Student: How does a nanobody grip a largely helical surface where small alanines sit among charged glutamates and a lysine? The target is a DUF4440 domain-containing protein from Actinoplanes.

Target sequence: MQHEVAAAFEAYEKALISNDVEAILGFFAAGAVRYGLADQQVGLEEQRRWRLAQPPLPPGRFLRDTIISPYGDQVVVVNTRFGYPGRDVLGRQSQTWVRLPEGWRIVAAHVSEPLP

Starting nanobody: QVKLEESGGGLVQAGGSLRLSCAASERTFDFFPSAWFRQAPGAEREFVAVIFELSGVAYYADSVKGRFTISRDNAKVTVYLQMNNLKREDTAVYFCAVAVEPGPGELPSDYDYWGQGTQVTVSS

Here is the predicted structure of the unmutated complex.
């Protein structure tokens, strides 16, 4: 169970780095809610529209302090911090993954940065 | 081409420790998830541990959890398997492996490149 979500999370992060919009969306449940730094999306179509309008992430994205926390056998929470070379501030990413008939899917995601 | 080379195997008494190393061509462990498998005589290769390339999260077979630790060096040119409190059933040839696809599981078929193996023998 935790291995499956850890594997899915790695695949999600690789899709994110490669800006593969359809692959990224495949990790989300149909009704997933995502709050980004300055944006939000309710459902896959809002997320698709937003991601297609965004440039690729800056190169060199790295992760720190990834924590994968199971709550029963149907829910896993993934928390991580992310950064880019040349930036002092690390972002924070929280995702709730649930076991659905089609596989593990993100149902809620939140991205934040500490205030100056 | 990914080239993997294990070292650190040998003979050790039960209760002892060994550290295995897997050296790879440059930046292999920066890009690819890495695992250790083992094969006892007459058995199939079995999963021991995996470390994911982006998160650094590691997972272990139940039989080794709490005794073995997979890790990488800071330069990510070497993957290690620290084996503590070794038991006779840990006797096997240990293989380093990497997957080119993200998110490999615990099956040998999930992995694309393999080292030649290093023998670990645990005596009583």
């Amino acid at each position: 169970m935790q291995h499956e979500v850890a594997a899915a999370f790695e695949a999600y992060e690789k899709a994110l780095i490669s800006n593969d919009v359809e692959a990224i969306l495949g990790f989300f449940a149909a009704g997933a809610v995502r709050y980004g730094l300055a944006d939000q999306q309710v459902g896959l179509e809002e997320q698709r529209r937003w991601r297609l309008a965004q440039p690729p992430l800056p190169p060199g994205r790295f992760l720190r302090d990834t924590i994968i926390s199971p709550y029963g056998d149907q829910v896993v929470v993934v928390n991580t911090r992310f950064g880019y070379p040349g930036r002092d501030v690390l972002g924070r990413q929280s995702q709730t993954w649930v076991r659905l008939p089609e596989g593990w899917r993100i149902v809620a995601a939140h991205v934040s940065e500490p205030l100056p | 081409q990914v080239k993997l080379e294990e070292s650190g195997g040998g003979l050790v008494q039960a209760g002892g420790s060994l550290r295995l190393s897997c050296a790879a061509s440059e930046r292999t462990f920066d890009f690819f998830p890495s695992a250790w498998f083992r094969q006892a005589p007459g058995a199939e290769r079995e999963f021991v541990a995996v470390i994911f390339e982006l998160s650094g999260v590691a997972y272990y077979a139940d039989s080794v959890k709490g005794r073995f630790t997979i890790s990488r060096d800071n330069a990510k040119v070497t993957v290690y398997l620290q084996m503590n409190n070794l038991k006779r059933e840990d006797t096997a040839v240990y293989f380093c492996a990497v997957a080119v696809e993200p998110g490999p599981g615990e099956l040998p078929s999930d992995y694309d490149y393999w080292g030649q193996g290093t023998q670990v023998t645990v005596s009583s």

Tutor: It has to cover the nonpolar patches while accommodating the charges beside them. All structures and binding effects here are predictions, with no binder made or tested. Numbering is sequential along each chain, not by an antibody scheme. Each step makes swaps in the parent, the best binder so far.

Student: What does Leu54→Phe + Gly103→Glu do?

Tutor: It ranks far lower, with no reliable pose. The parent's Leu54, in CDR2, lies against target Glu10, Glu13 and Lys14, and its backbone hydrogen-bonds to Glu10. A rigid ring may fit poorly there, or the new CDR3 acid may be unwelcome near an acidic helix.

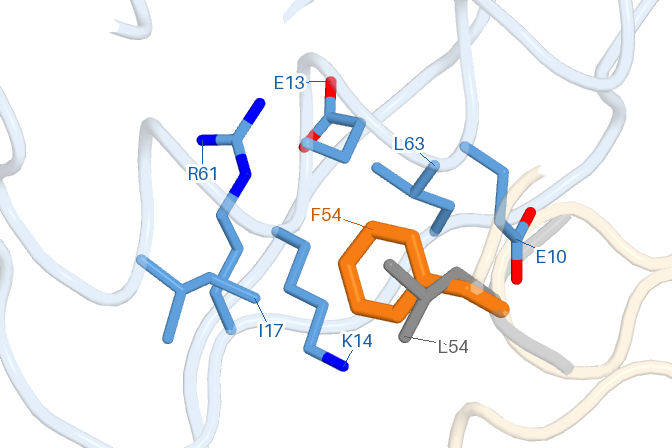
Leu54→Phe near target Glu10, Glu13 and Lys14, with the old side chain gray, the new one orange and target residues blue. In every panel, a dashed line is a polar contact in that particular model; the text counts only contacts that most of the models share.

Student: And Glu53→Arg + Leu54→Thr?

Tutor: A large predicted loss, and the binding mode becomes uncertain. Arginine gives up Glu53's salt bridge to target Lys14, though it also removes an acid from beside target Glu10. Shorter threonine probably covers less helix than leucine.

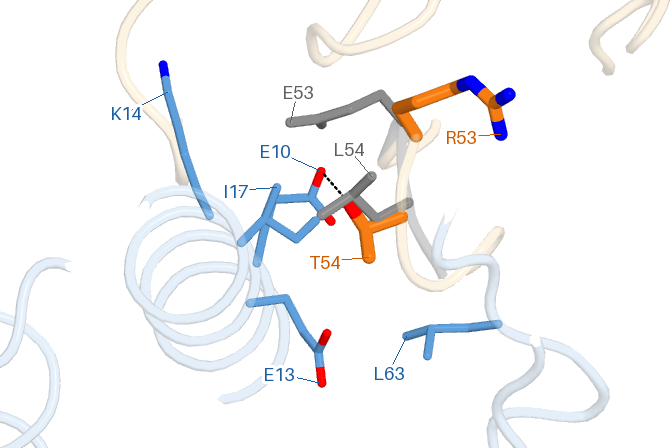
Glu53→Arg + Leu54→Thr beside target Glu10, Glu13 and Lys14.

Student: What about Phe52→Tyr + Glu53→Lys?

Tutor: This outperforms the parent in silico and replaces it. Tyr52 keeps the ring's contacts with target Ala6, Ala7 and Glu10. Position 53 loses its salt bridge, but its backbone now hydrogen-bonds to that glutamate. Relief of charge repulsion may explain the gain, though the swaps' shares are unknown.

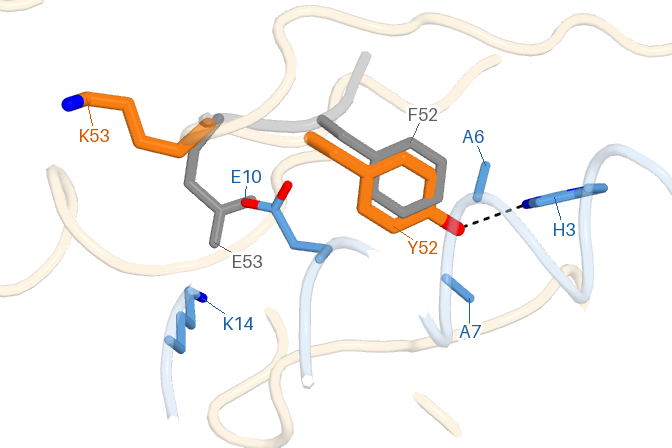
Phe52→Tyr + Glu53→Lys with target Ala6, Ala7, Glu10 and Lys14.

Student: How does Tyr52→Asn + Leu54→Asn fare?

Tutor: It underperforms badly in silico, finding no convincing placement. Tyr52 covers the target's alanines, and Leu54 now reaches target Ile17 too. Small polar amides likely cannot replace that packing.

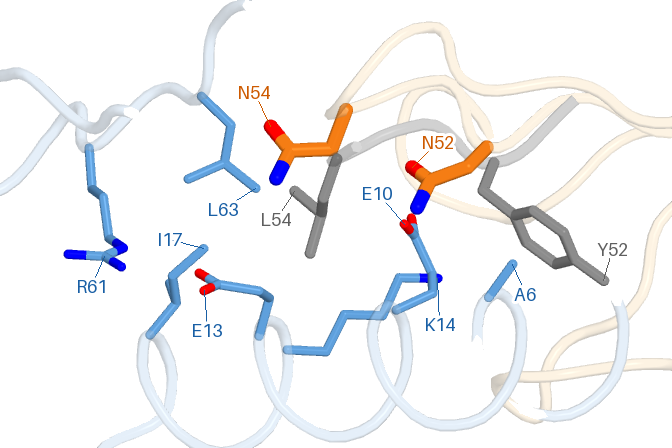
Tyr52→Asn + Leu54→Asn, overlaid on the parent's pose, near target Ala6, Glu10 and Ile17.

Student: Next is Leu54→Ile + Ser55→Asp.

Tutor: That ranks much lower and yields no trustworthy complex. Ser55 nestles against target Phe9 and Thr66, with a backbone hydrogen bond to Glu10, so aspartate could bring two negative charges together. Isoleucine's earlier branching may also distort the fit.

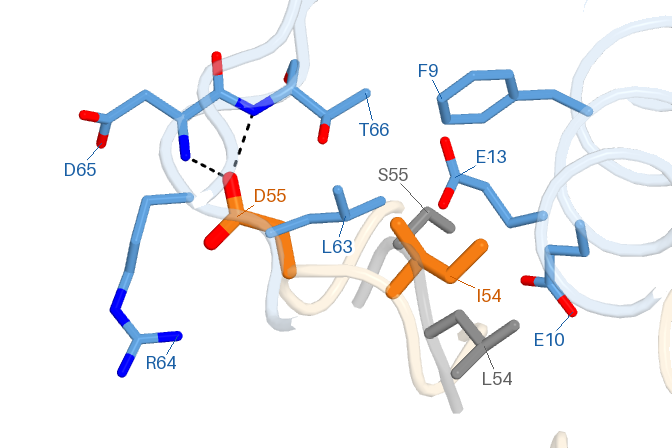
Leu54→Ile + Ser55→Asp among target Phe9, Glu10, Glu13 and Thr66.

Student: What happens with Leu54→Asp + Tyr59→Thr?

Tutor: The predicted loss is large, with the pose unresolved. Aspartate would face the target glutamates that leucine rests on. Threonine is probably too short to mimic Tyr59, which contacts target Gln2, His3 and Ala6 and hydrogen-bonds to Gln2's backbone.

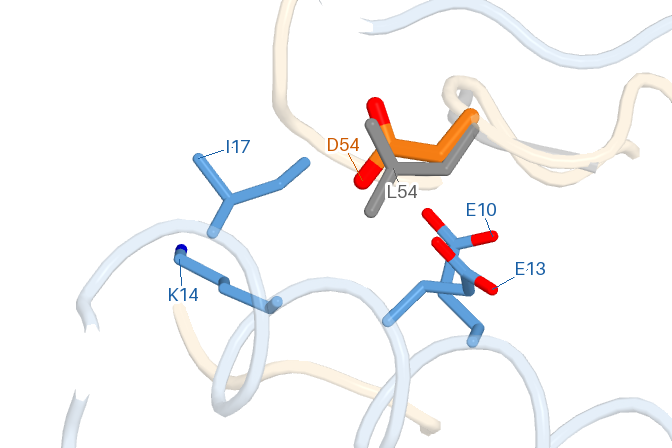
Leu54→Asp beside target Glu10, Glu13, Lys14 and Ile17.

Student: And Phe32→Tyr + Gly103→Pro?

Tutor: It ranks lower. Position 32, in CDR1, only grazes target Lys14 with either ring. Proline meets target Ala7 more fully than glycine does, so the contacts don't explain the drop. Perhaps it constrains CDR3 unfavorably.

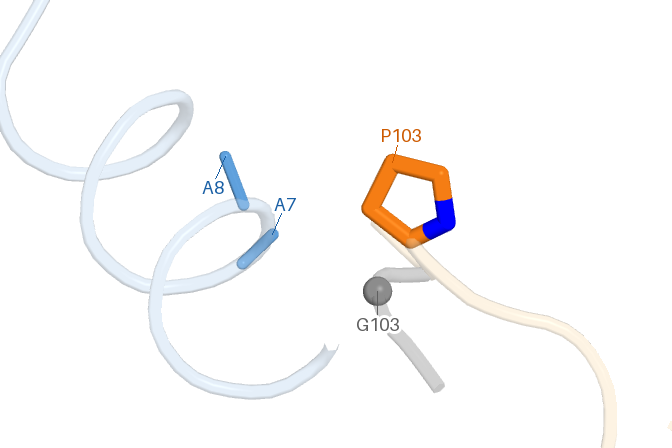
Gly103→Pro next to target Ala7 and Ala8.

Student: What about Phe32→Tyr + Gly103→Lys?

Tutor: A large predicted gain makes this the new parent. Tyr32 now rests on target Glu10 and Lys14, and binder Pro104 settles onto target His3 and Ala7, although binder Glu106 loses its hydrogen bond to His3. Both this step and the previous one contain Tyr32, so lysine suits position 103 better than proline here. Since it only brushes target Ala7, it may act through loop shape or overall charge.

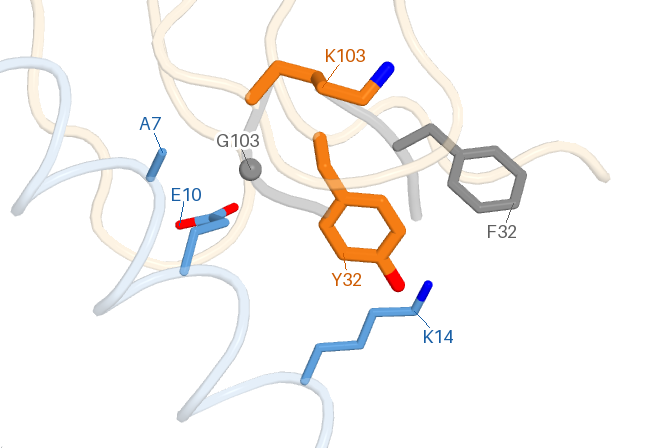
Phe32→Tyr + Gly103→Lys with target Ala7, Glu10 and Lys14.

Student: How does Tyr59→Lys + Glu101→Arg compare?

Tutor: It falls far below the parent in silico, without a dependable pose. Glu101 forms a salt bridge with target Lys14, which arginine would turn into repulsion. Lysine also lacks the flat face that Tyr59 lays on the start of the helix.

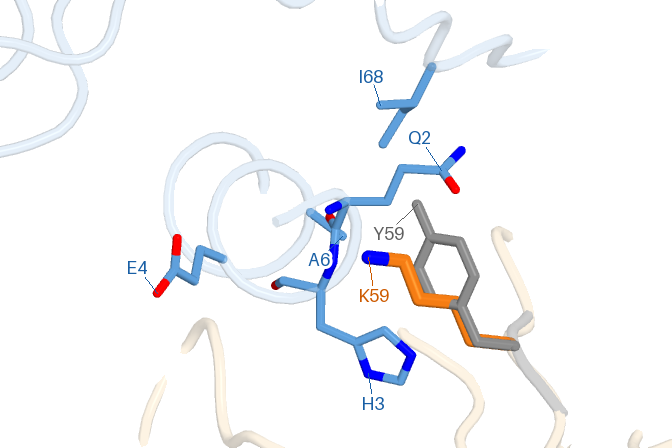
Tyr59→Lys, overlaid on the parent's pose, near target Gln2, His3 and Ala6.

Student: Then Tyr32→Lys + Tyr59→Val?

Tutor: This ranks far lower. Lys32 makes no lasting target contact, and Val59 keeps target His3 but misses Gln2 and Ala6. Binder Phe47 and Pro104 also let go of His3. Ser55 gains a hydrogen bond to target Glu10, apparently too little to offset the lost packing.

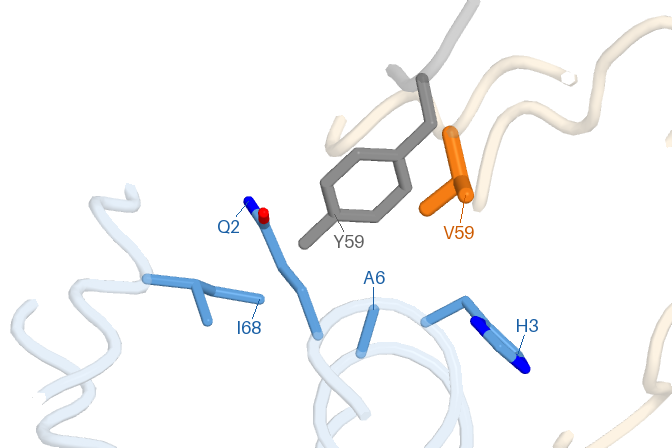
Tyr59→Val facing target Gln2, His3, Ala6 and Ile68.

Student: What comes of Pro102→His + Glu106→His?

Tutor: A steep predicted loss, with no clear docking arrangement. Pro102 fits against target Ala7, Glu10 and Ala11, while Glu106 leans on target His3. Replacing compact proline with a larger polar ring could spoil both the fit and the loop's shape.

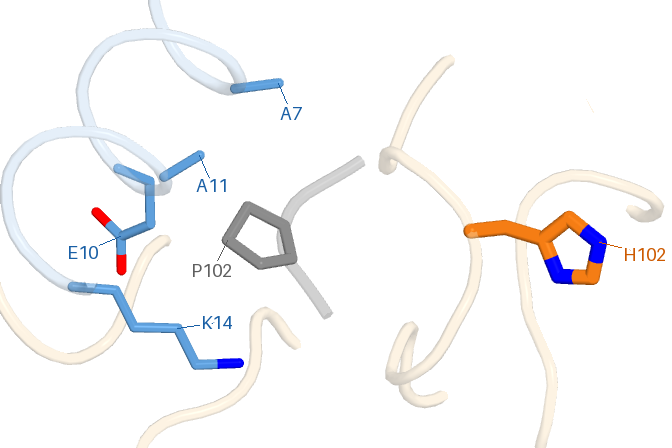
Pro102→His, overlaid on the parent's pose, by target Ala7, Glu10, Ala11 and Lys14.

Student: And Tyr52→Arg + Pro104→Ser?

Tutor: It underperforms by a wide margin in silico. Arg52 keeps tyrosine's contacts, adds target Ala7 and forms a salt bridge with Glu10. However, Ser104 loses proline's packing on target His3, Glu4 and Ala7 and its backbone hydrogen bond to His3. Binder Ser55 also loses its backbone bond to target Glu10. A new salt bridge seemingly cannot pay for all that.

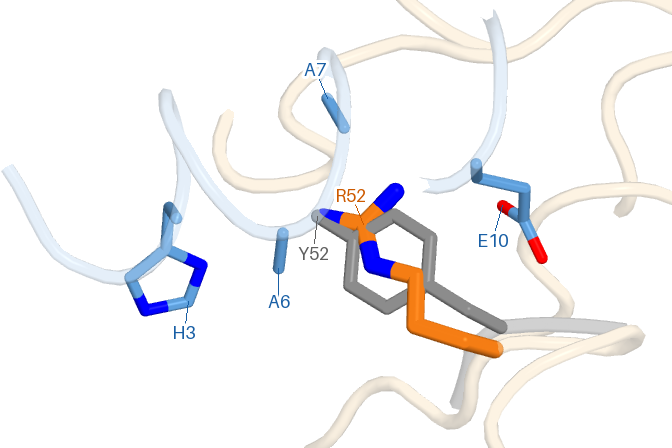
Tyr52→Arg with target His3, Ala6, Ala7 and Glu10.

Student: What about Ser55→Tyr + Tyr59→Arg?

Tutor: The pair ranks much lower, and its placement is unreliable. Ser55's backbone bonds to target Glu10 and Thr66, in a space that may be too tight for tyrosine. Arginine also removes the aromatic ring at 59.

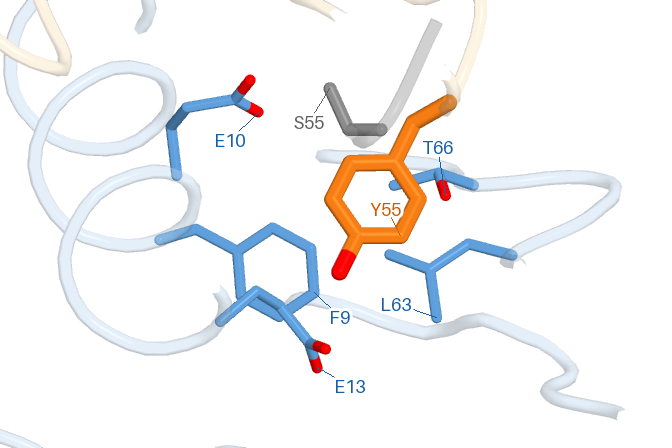
Ser55→Tyr, overlaid on the parent's pose, among target Phe9, Glu10, Leu63 and Thr66.

Student: And Ser55→Gly + Tyr59→Trp?

Tutor: The predicted loss is large. Trp59 keeps tyrosine's partners and adds target Ile68, while binder Tyr52 gains a hydrogen bond to target His3. But Gly55 loses serine's packing and backbone bonds, and binder Leu54 slips off target Lys14 and Ile17. Either swap might unseat CDR2.

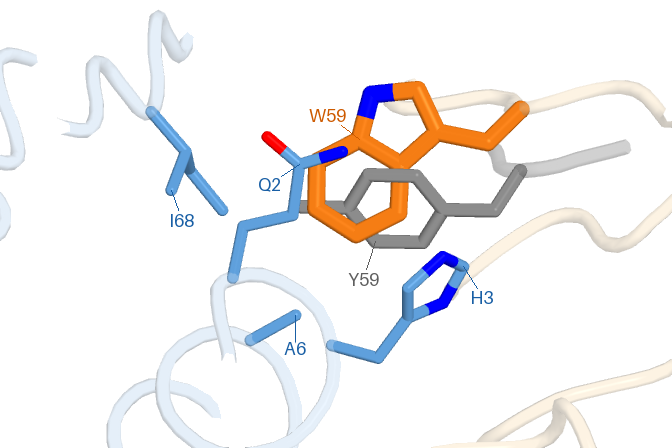
Tyr59→Trp against target Gln2, His3, Ala6 and Ile68.

Student: How about Val100→Thr + Glu106→Leu?

Tutor: This ranks higher and becomes the parent. Leu106 contacts target His3 as glutamate did, perhaps offering the ring a better nonpolar surface. Thr100 loses valine's faint touch on target Lys14. Binder Ser55 adds a hydrogen bond to target Glu10, while binder Tyr32, Phe47 and Tyr59 shed some packing, so the contacts explain the gain only partly.

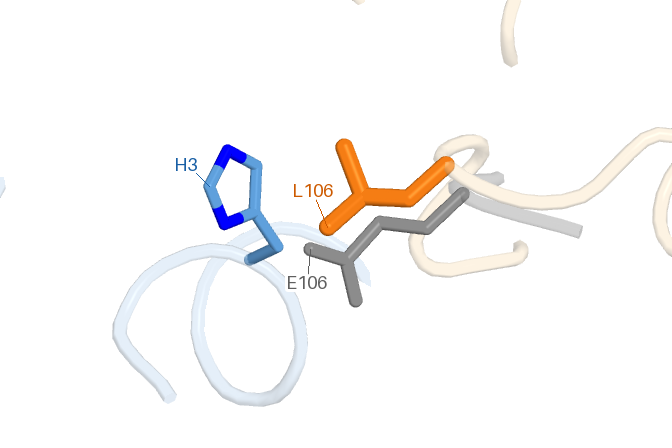
Glu106→Leu beside target His3.

Student: What does Tyr52→Asn + Lys103→Phe do?

Tutor: It underperforms heavily in silico, with no credible pose. Asparagine probably cannot cover target Ala6 and Glu10 as tyrosine does, and phenylalanine replaces a charge with a greasy ring where lysine only skims target Ala7.

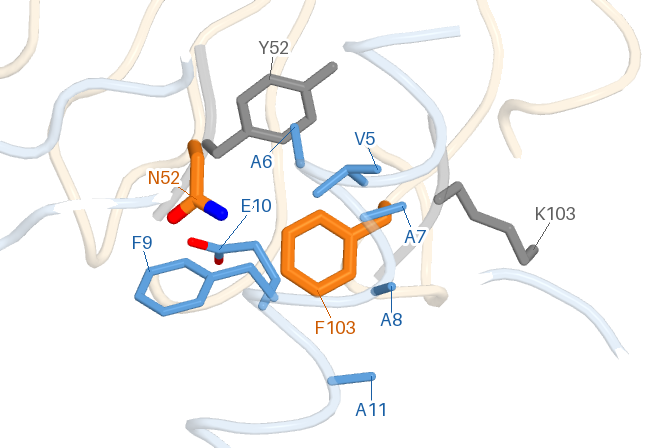
Tyr52→Asn + Lys103→Phe, overlaid on the parent's pose, near target Ala6, Ala7 and Glu10.

Student: Which design comes out best overall?

Tutor: The one carrying Phe32→Tyr + Phe52→Tyr + Glu53→Lys + Val100→Thr + Gly103→Lys + Glu106→Leu. It ranks far higher than the start, and its interface is predicted with confidence.

Final nanobody: QVKLEESGGGLVQAGGSLRLSCAASERTFDFYPSAWFRQAPGAEREFVAVIYKLSGVAYYADSVKGRFTISRDNAKVTVYLQMNNLKREDTAVYFCAVATEPKPGLLPSDYDYWGQGTQVTVSS

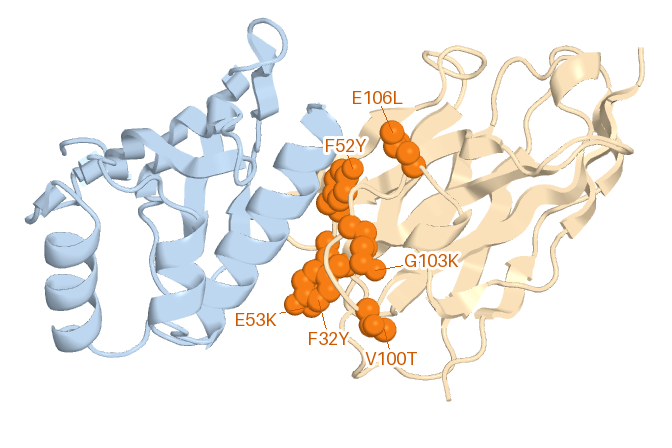
The final complex, with the target pale blue, the binder pale orange and side chains that differ from the start as orange spheres.

Student: So what does this target want from a binder?

Tutor: The predictions favor a CDR2 wrapped around target Glu10, with backbone hydrogen bonds from binder positions 53 to 55. Its side chains are an aromatic at 52, lysine rather than glutamate at 53, leucine at 54 and a small serine at 55. Binder Val57 covers target Thr66 and Ile68, and Tyr59 covers target Gln2 and His3.

In CDR3, they favor prolines at 102 and 104 against the helix's alanines, lysine between them, and leucine at 106 on target His3. Binder Glu101 pairs with target Lys14, which binder Tyr32 also touches.

They argue against acids near the target's glutamates, bulk at 55, and replacing Leu54, Tyr59 or those prolines. Because every step pairs two swaps, these single-position preferences remain inferences.